The target is the bacterial ECF RNA polymerase sigma-E factor.

Target sequence: MREVRDEALAELAAEGDLDAFEELVNRHRAAVYRMARAVTGSHADADDAAQETFIRAYRSLGSYDASRPFRPWLRKIAHNTSLNVLRAAAGRARRFSTGEAPQHPDPSPNPEAAMEGRESRRGIETALKNLSSELRTTLHLRAAEGMSYRDIARVTGVRIGTVMSRLSRAREKVLGSLQAAEGRPEGGEGT

Starting minibinder: SLLEELERMSLEEMRREVNRRMGRYNDEYVRRHHPPNSPWYRELMRYLREYDRRYHPRYHRRRR

Co-folded model of the target and the binder:
Amino acid sequence: MREVRDEALAELAAEGDLDAFEELVNRHRAAVYRMARAVTGSHADADDAAQETFIRAYRSLGSYDASRPFRPWLRKIAHNTSLNVLRAAAGRARRFSTGEAPQHPDPSPNPEAAMEGRESRRGIETALKNLSSELRTTLHLRAAEGMSYRDIARVTGVRIGTVMSRLSRAREKVLGSLQAAEGRPEGGEGT
Amino acid sequence: SLLEELERMSLEEMRREVNRRMGRYNDEYVRRHHPPNSPWYRELMRYLREYDRRYHPRYHRRRR
């Protein structure tokens, strides 16, 4: 028995079938939240970004090309919406702070992050926190979502070469952060 | 050391580790805070129904 494909549901939703769109919400809300969380770094902003994602997706269905995969299309909306939420929060923080130069927001991780393997887990969590939103998002899409380089490029709006360089830079920054967190003694302990 | 282990880690091992740490916590959050009867979900569906009523009024007829 074939399951109804996302693309077929999206076509129905584009004609105003809200029940079809509700099924897409049920199928995709966890993945949309994960993208929003990766971009914004906080659960409150991710909640807002995830709701706005589905609102924008529904309003944009008239421009959706059903011959193309639905998942990358939705992920692109999720990414762009989450960036808008992140920028709005950063703009408000800058108005209330004395900072003169903008910084990439690197929000703290959610609480209750580490229990088992706490030194190793804590080091990786700190390294991920220190990544820019662009590097963290690209690493998430590749490592956690298993997305192809081509689909990551489509979702994030950059060329494949930029995706590859971001993944390389993300790996380098994680390794550098972990080396710094382990504390390099002057006597040349461990390399 | 952890640094040396990460340098040897394959892309697939890195994917598993990132997914384990980040995905599990996010999936638990969604399961707790975004189920169909949650305030998050109800507010979304209310907005979509209002939008649909405003811009797709003829489609509100049920096909049953």
């Amino acid at each position: 028995m074939r399951e109804v494909r996302d693309e077929a549901l999206a076509e129905l939703a584009a004609e105003g079938d809200l029940d079809a769109f509700e099924e897409l919400v049920n199928r995709h809300r966890a993945a949309v939240y994960r993208m929003a969380r990766a971009v914004t770094g906080s659960h409150a902003d991710a909640d807002d970004a995830a709701q706005e994602t589905f609102i924008r997706a529904y309003r944009s269905l008239g421009s959706y090309d059903a011959s193309r995969p639905f998942r990358p299309w939705l992920r692109k909306i999720a990414h762009n919406t989450s960036l808008n939420v992140l920028r709005a929060a950063a703009g408000r923080a800058r108005r209330f702070s004395t900072g003169e130069a903008p910084q990439h927001p690197d929000p703290s991780p959610n609480p209750e992050a580490a229990m088992e393997g706490r030194e190793s887990r804590r080091g990786i969590e700190t390294a991920l926190k220190n990544l820019s939103s662009e590097l963290r998002t690209t690493l998430h899409l590749r490592a956690a979502e298993g997305m192809s380089y081509r689909d990551i490029a489509r979702v994030t709006g950059v060329r494949i070469g930029t995706v590859m360089s971001r993944l390389s830079r993300a790996r380098e920054k994680v390794l550098g952060s972990l080396q710094a967190a382990e504390g390099r003694p002057e006597g040349g302990e461990g390399t | 050391s952890l640094l040396e282990e990460l340098e040897r880690m394959s892309l697939e091992e890195m994917r598993r580790e990132v997914n384990r740490r980040m995905g599990r916590y996010n999936d638990e959050y969604v399961r707790r805070h975004h189920p169909p009867n949650s305030p998050w979900y109800r507010e979304l569906m209310r907005y979509l129904r209002e939008y649909d009523r405003r811009y797709h009024p003829r489609y509100h007829r049920r096909r049953r």

Every structure and binding outcome described here is a computed prediction, not a measurement.

Q: How does the swap R8E, in binder helix 1, fare?

A: Predicted binding is essentially unchanged. Binder Arg8 only grazes target Arg171, and glutamate finds no lasting partner. The parent sequence, meaning the best design so far, is replaced only when a design ranks better, so it stays.

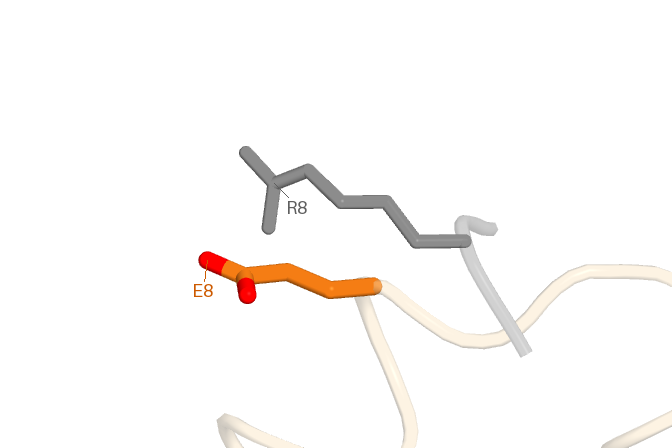
R8E, with the old side chain gray and the new one orange; target residues, blue in close-ups, are too distant to appear. These views use one predicted model apiece and draw its polar contacts as dashes; the description keeps to bonds found in a majority of the models.

Q: What about N26M+Y59S, in helices 2 and 4?

A: This design ranks worse. Binder Met26 keeps asparagine's contacts with target Tyr33, Arg34 and Arg37, and binder position 59 stays unengaged. Binder Tyr29 stops packing against target Asp47, but the cause of the drop is unclear.

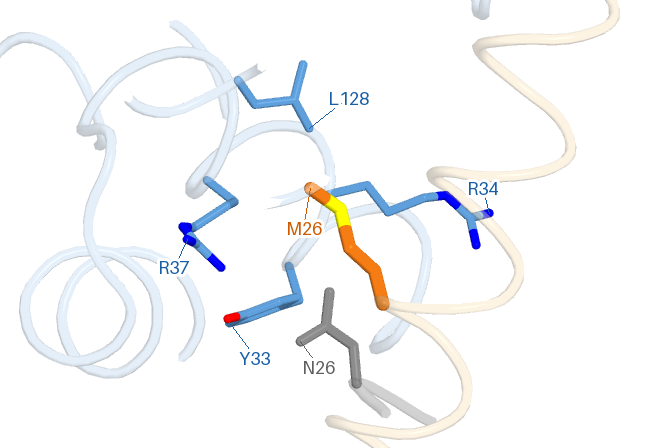
N26M beside target Tyr33, Arg34, Arg37 and Leu128.

Q: What does E7L+E17F do in helices 1 and 2?

A: Predicted binding is reduced. Binder Leu7 retains a backbone hydrogen bond to target Arg171 and reaches target Leu175, while binder Phe17 settles against target Ile124. The added hydrophobic contacts leave the loss unexplained.

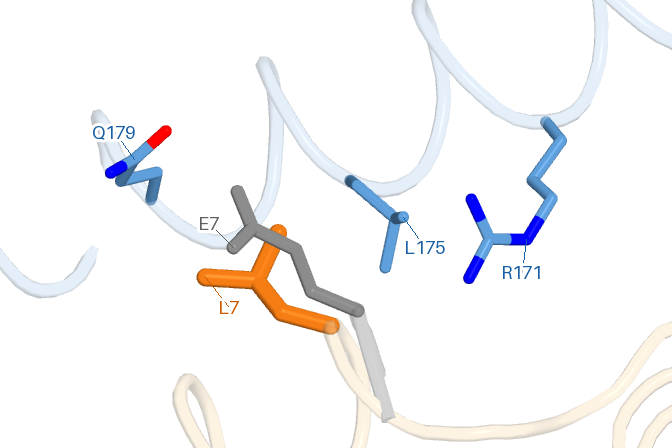
E7L with target Arg171, Leu175 and Gln179.

Q: How does H34K, at the end of helix 2, compare?

A: It scores far below the parent sequence. Binder His34 lies against target Tyr33 and hydrogen-bonds to target Asp47 and, through its backbone, target Arg29. The lysine design cannot be placed reliably, suggesting that a flexible cation is a poor substitute for the ring.

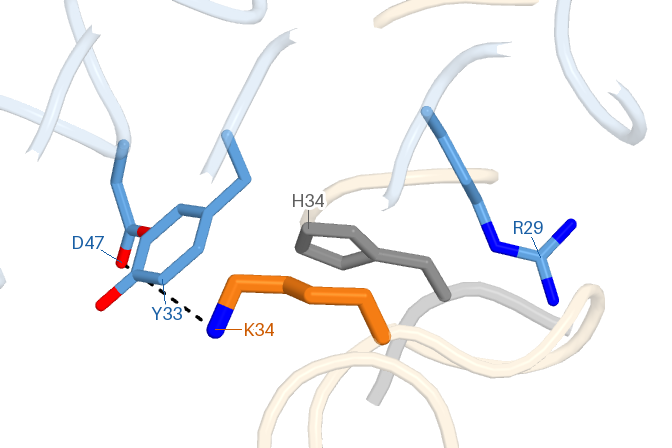
H34K near target Arg29, Tyr33 and Asp47.

Q: And M45N, in helix 3?

A: Predicted binding is greatly reduced, and the binder's placement becomes uncertain. Binder Met45 rests on target Leu18 and Glu22, a surface that shorter, polar asparagine probably covers poorly.

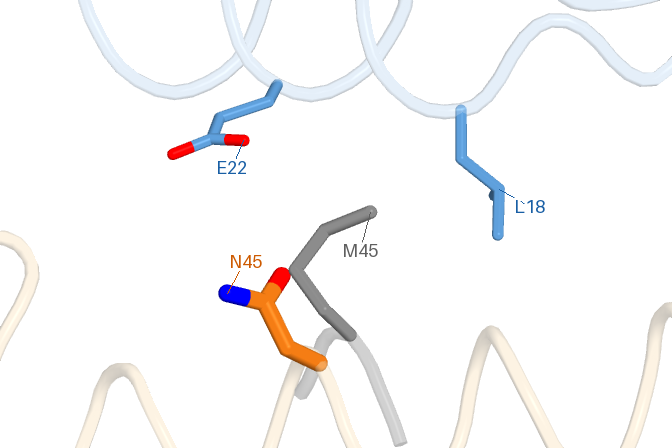
M45N beside target Leu18 and Glu22.

Q: What follows from E4D+L44I, in helices 1 and 3?

A: The design ranks worse. Binder position 4 has no stable contact either way. Binder Leu44 fits against target Val25, Phe54 and Ile55, whereas isoleucine meets target Gln51 and Phe54. Branching nearer the backbone may suit this hydrophobic patch less well.

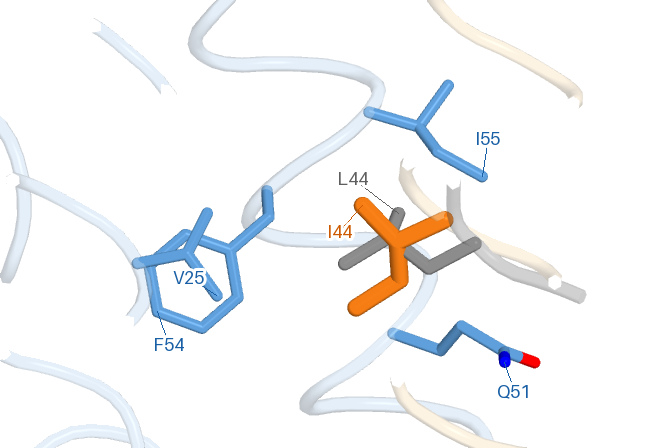
L44I among target Val25, Gln51, Phe54 and Ile55.

Q: How does M14W+D52N, in helices 2 and 3, fare?

A: Predicted binding is improved, and this becomes the parent sequence. Where methionine had no lasting contact, binder Trp14 lies against target Leu139, Arg171 and Val174. Binder Asn52 keeps the hydrogen bond to target Tyr58 and meets target Gly16 and Leu18. Its amide, a donor that aspartate lacks, also bonds to that glycine's backbone. Either swap could drive the gain.

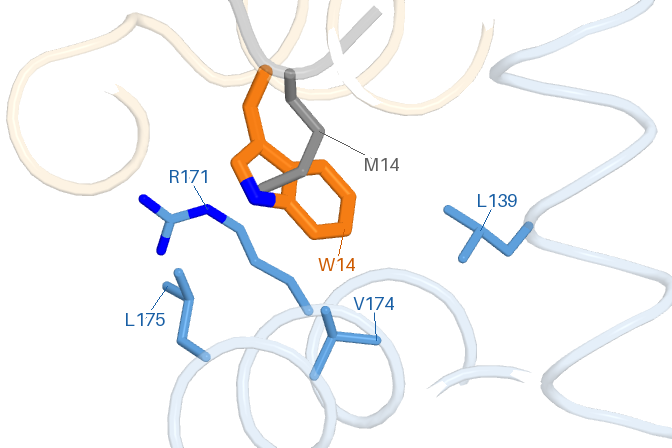
M14W with target Leu139, Arg171, Val174 and Leu175.

Q: What about L44N+R63N, in helix 3 and the tail?

A: It ranks far worse, with no trustworthy bound arrangement. Binder Arg63 has no regular partner, while binder Leu44 nestles among target Val25, Gln51, Phe54 and Ile55. Putting an amide on that largely nonpolar patch is the likelier cause.

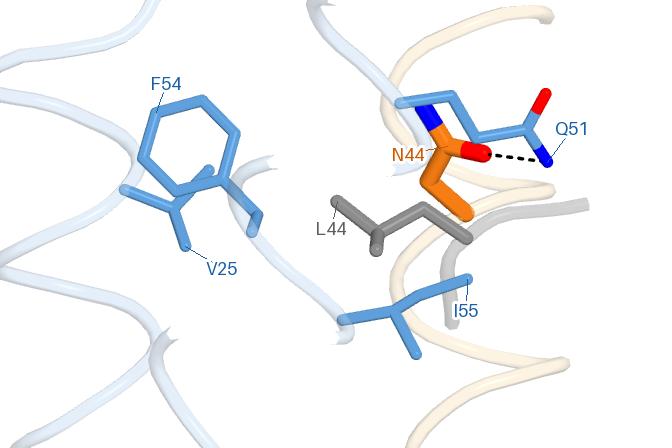
L44N among target Val25, Gln51, Phe54 and Ile55.

Q: What happens with W14Q+N52S, in helices 2 and 3?

A: Predicted binding is reduced. The binder shifts, and its Gln14 loses tryptophan's packing, merely brushing target Leu175. Binder Ser52 still hydrogen-bonds to target Tyr58 but no longer reaches target Gly16 or Leu18. The two effects cannot be separated here.

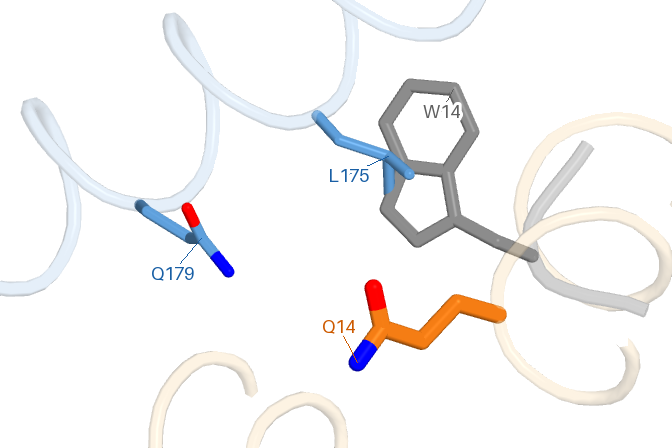
W14Q near target Leu175 and Gln179, with the old binder overlaid on the new pose.

Q: How does W14F+N19A+M22Q, all in helix 2, compare?

A: It scores above the parent sequence and replaces it. Binder Phe14 keeps target Arg171 and Val174 and trades target Leu139 for Leu175. Small binder Ala19 fits against target Ala143 as well as Ala144, and binder Gln22 touches target Leu128 as methionine did. Binder Arg15 gains a hydrogen bond to target Tyr149. No single swap can take the credit.

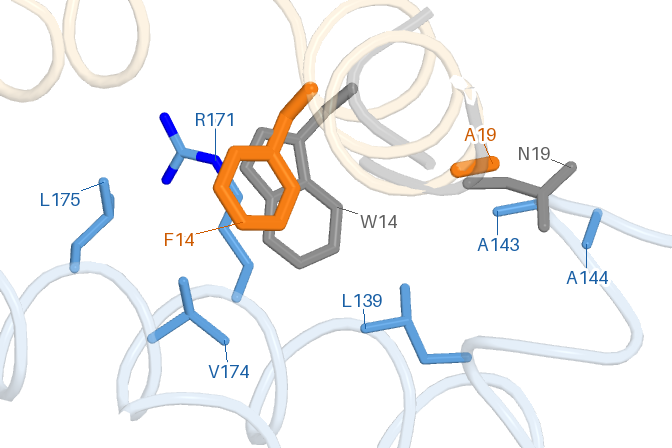
W14F+N19A with target Leu139, Ala143, Ala144, Arg171, Val174 and Leu175.

Q: And E4W, in helix 1?

A: The ranking is about level, so the swap is not kept. Neither side chain engages the target steadily, which presumably leaves the large ring nothing to contribute.

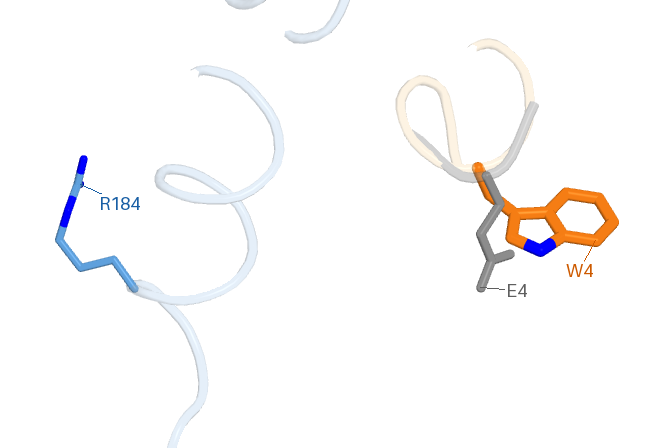
E4W with target Arg184.

Q: What does L3N+Y47M+Y59K do, across helices 1, 3 and 4?

A: This design ranks worse. Binder Asn3 gains hydrogen bonds to target Glu182 and the backbone of target Leu178 but loses contact with target Gln179. Binder Met47 lacks tyrosine's hydrogen bond to target Arg59, and binder Lys59 leaves target Gly16 and Asp17. These losses may outweigh the new bonds.

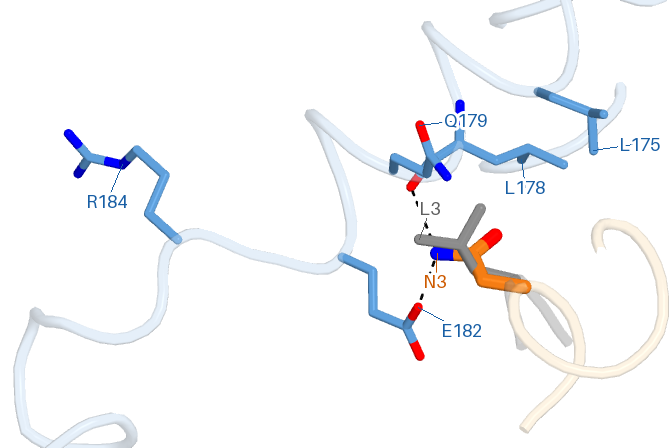
L3N near target Leu175, Leu178, Gln179 and Glu182.

Q: What about R21S+H56W, in helix 2 and the loop after helix 3?

A: Predicted binding is reduced. Binder Trp56 adds target Ala14 and Tyr58 to histidine's contacts with target Glu15 and Gly16. However, binder Ser21 hardly reaches target Ile124, where arginine rested, and binder Leu2 also loses that residue. Uncovering this hydrophobic side chain may be the cost.

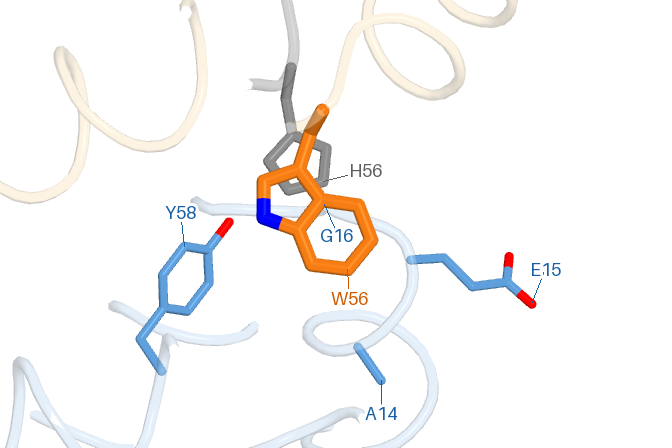
H56W beside target Ala14, Glu15, Gly16 and Tyr58.

Q: How does F14M, in helix 2, fare?

A: It scores below the parent sequence. Methionine keeps target Arg171 and Leu175 but misses target Val174, and binder Arg15 loses its bond to target Tyr149. Packing seems to be lost with nothing at this position to replace it.

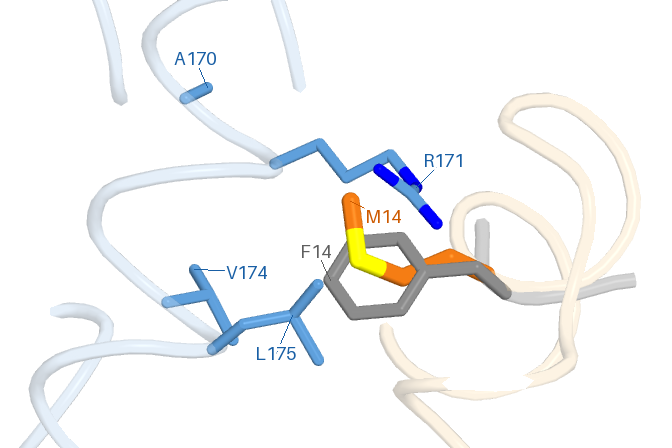
F14M with target Ala170, Arg171, Val174 and Leu175.

Q: And F14Q, at the same position?

A: Predicted binding is improved, giving a new parent sequence. Binder Gln14 exchanges the ring's packing for a hydrogen bond to target Arg171, and binder Ser1 gains one to target Glu182. These bonds plausibly repay the lost packing. Glutamine formed no such bond in W14Q+N52S, so its value apparently depends on the rest of the binder.

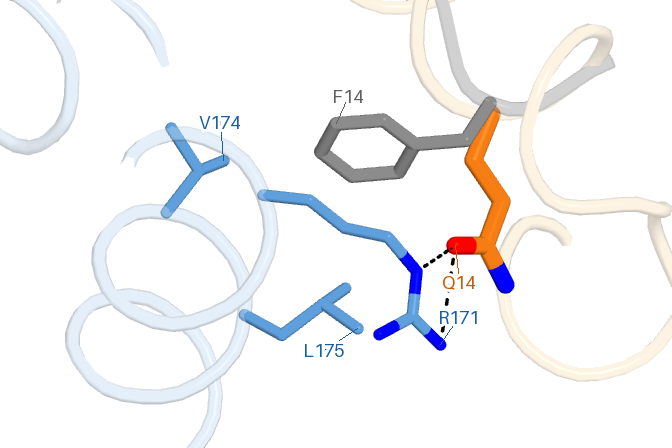
F14Q with target Arg171, Val174 and Leu175.

Q: What follows from E12H+D27E+P35L, in helix 2 and the next loop?

A: The design ranks far worse. Binder His12 forfeits glutamate's salt bridge to target Arg142 and hydrogen bond to target Tyr149. Binder Glu27 preserves the salt bridge to target Arg34, and binder position 35 still only skims target Arg29. E12H is thus the likeliest cause, although binder Gln14 and Tyr41 also lose hydrogen bonds.

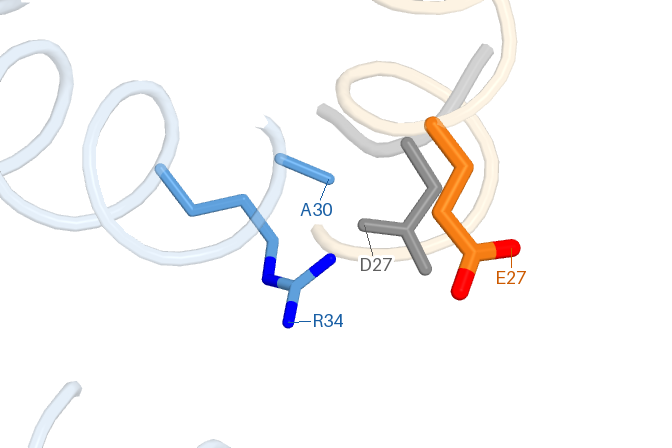
D27E beside target Ala30 and Arg34.

Q: How does D27A+V30R, in helix 2, compare?

A: Predicted binding is sharply reduced. Alanine removes the salt bridge to target Arg34, and arginine abandons valine's seat on target Arg29, Ala30 and Tyr33. Removing an acid and adding a cation probably suits this arginine-rich surface badly.

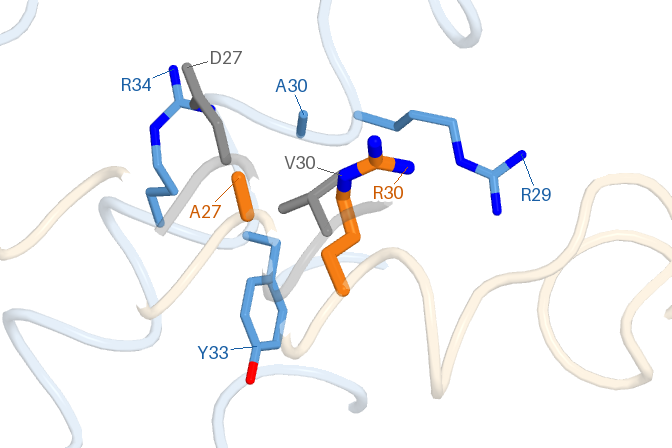
D27A+V30R near target Arg29, Ala30, Tyr33 and Arg34.

Q: What happens with Y25Q+N26G+L48I, in helices 2 and 3?

A: It scores far below the parent sequence. Binder Gln25 loses tyrosine's contacts with target Arg121 and Glu125, and binder Gly26 gives up asparagine's packing against target Tyr33 and Arg37. Binder Ile48 retains target Phe21, Ile55 and Tyr58, so the damage probably lies in helix 2, which glycine may also destabilize.

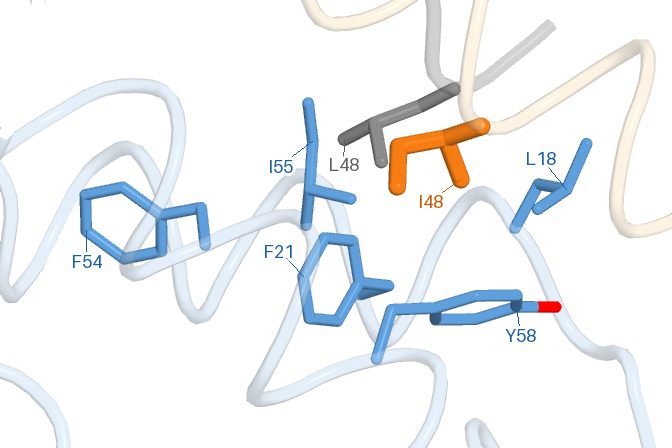
L48I among target Leu18, Phe21, Phe54, Ile55 and Tyr58.

The best design overall carries M14Q+N19A+M22Q+D52N. It ranks far better than the start, and its interface is predicted with confidence.

Final sequence: SLLEELERMSLEEQRREVARRQGRYNDEYVRRHHPPNSPWYRELMRYLREYNRRYHPRYHRRRR

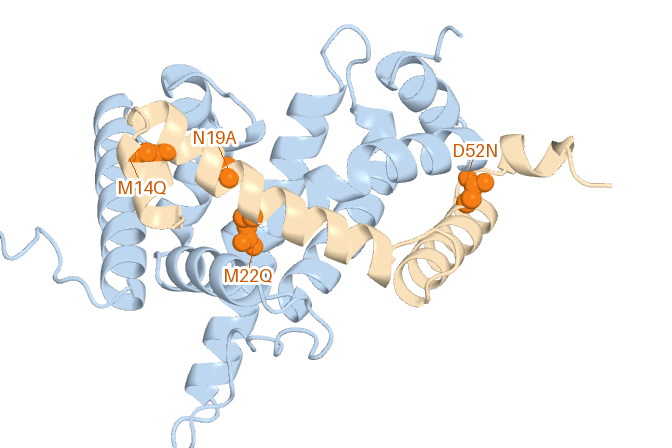
The final complex, with the target pale blue, the binder pale orange and side chains that differ from the start as orange spheres.

The predictions favor a binder anchored by helices 2 and 3. In helix 3, they prefer nonpolar binder Leu44 and Met45, and the gains include an amide at binder position 52 that links target Gly16 and Tyr58. Binder Trp40 and Tyr41 also contact the target extensively, though neither is varied.

In helix 2, the favored binder has acids at positions 12 and 27 facing target arginines, compact Ala19 and Val30, Tyr25 and Asn26 for packing, and the His34 ring. Apart from His34, these preferences are inferred from combined swaps. Binder position 14 does well with an aromatic ring, and better with glutamine when it can bond to target Arg171.

The models argue against short polar residues on the hydrophobic face of binder helix 3, cations near target Arg29 and Arg34, and trimming side chains that already pack. They offer no reward for bulk at a position that never engages the target.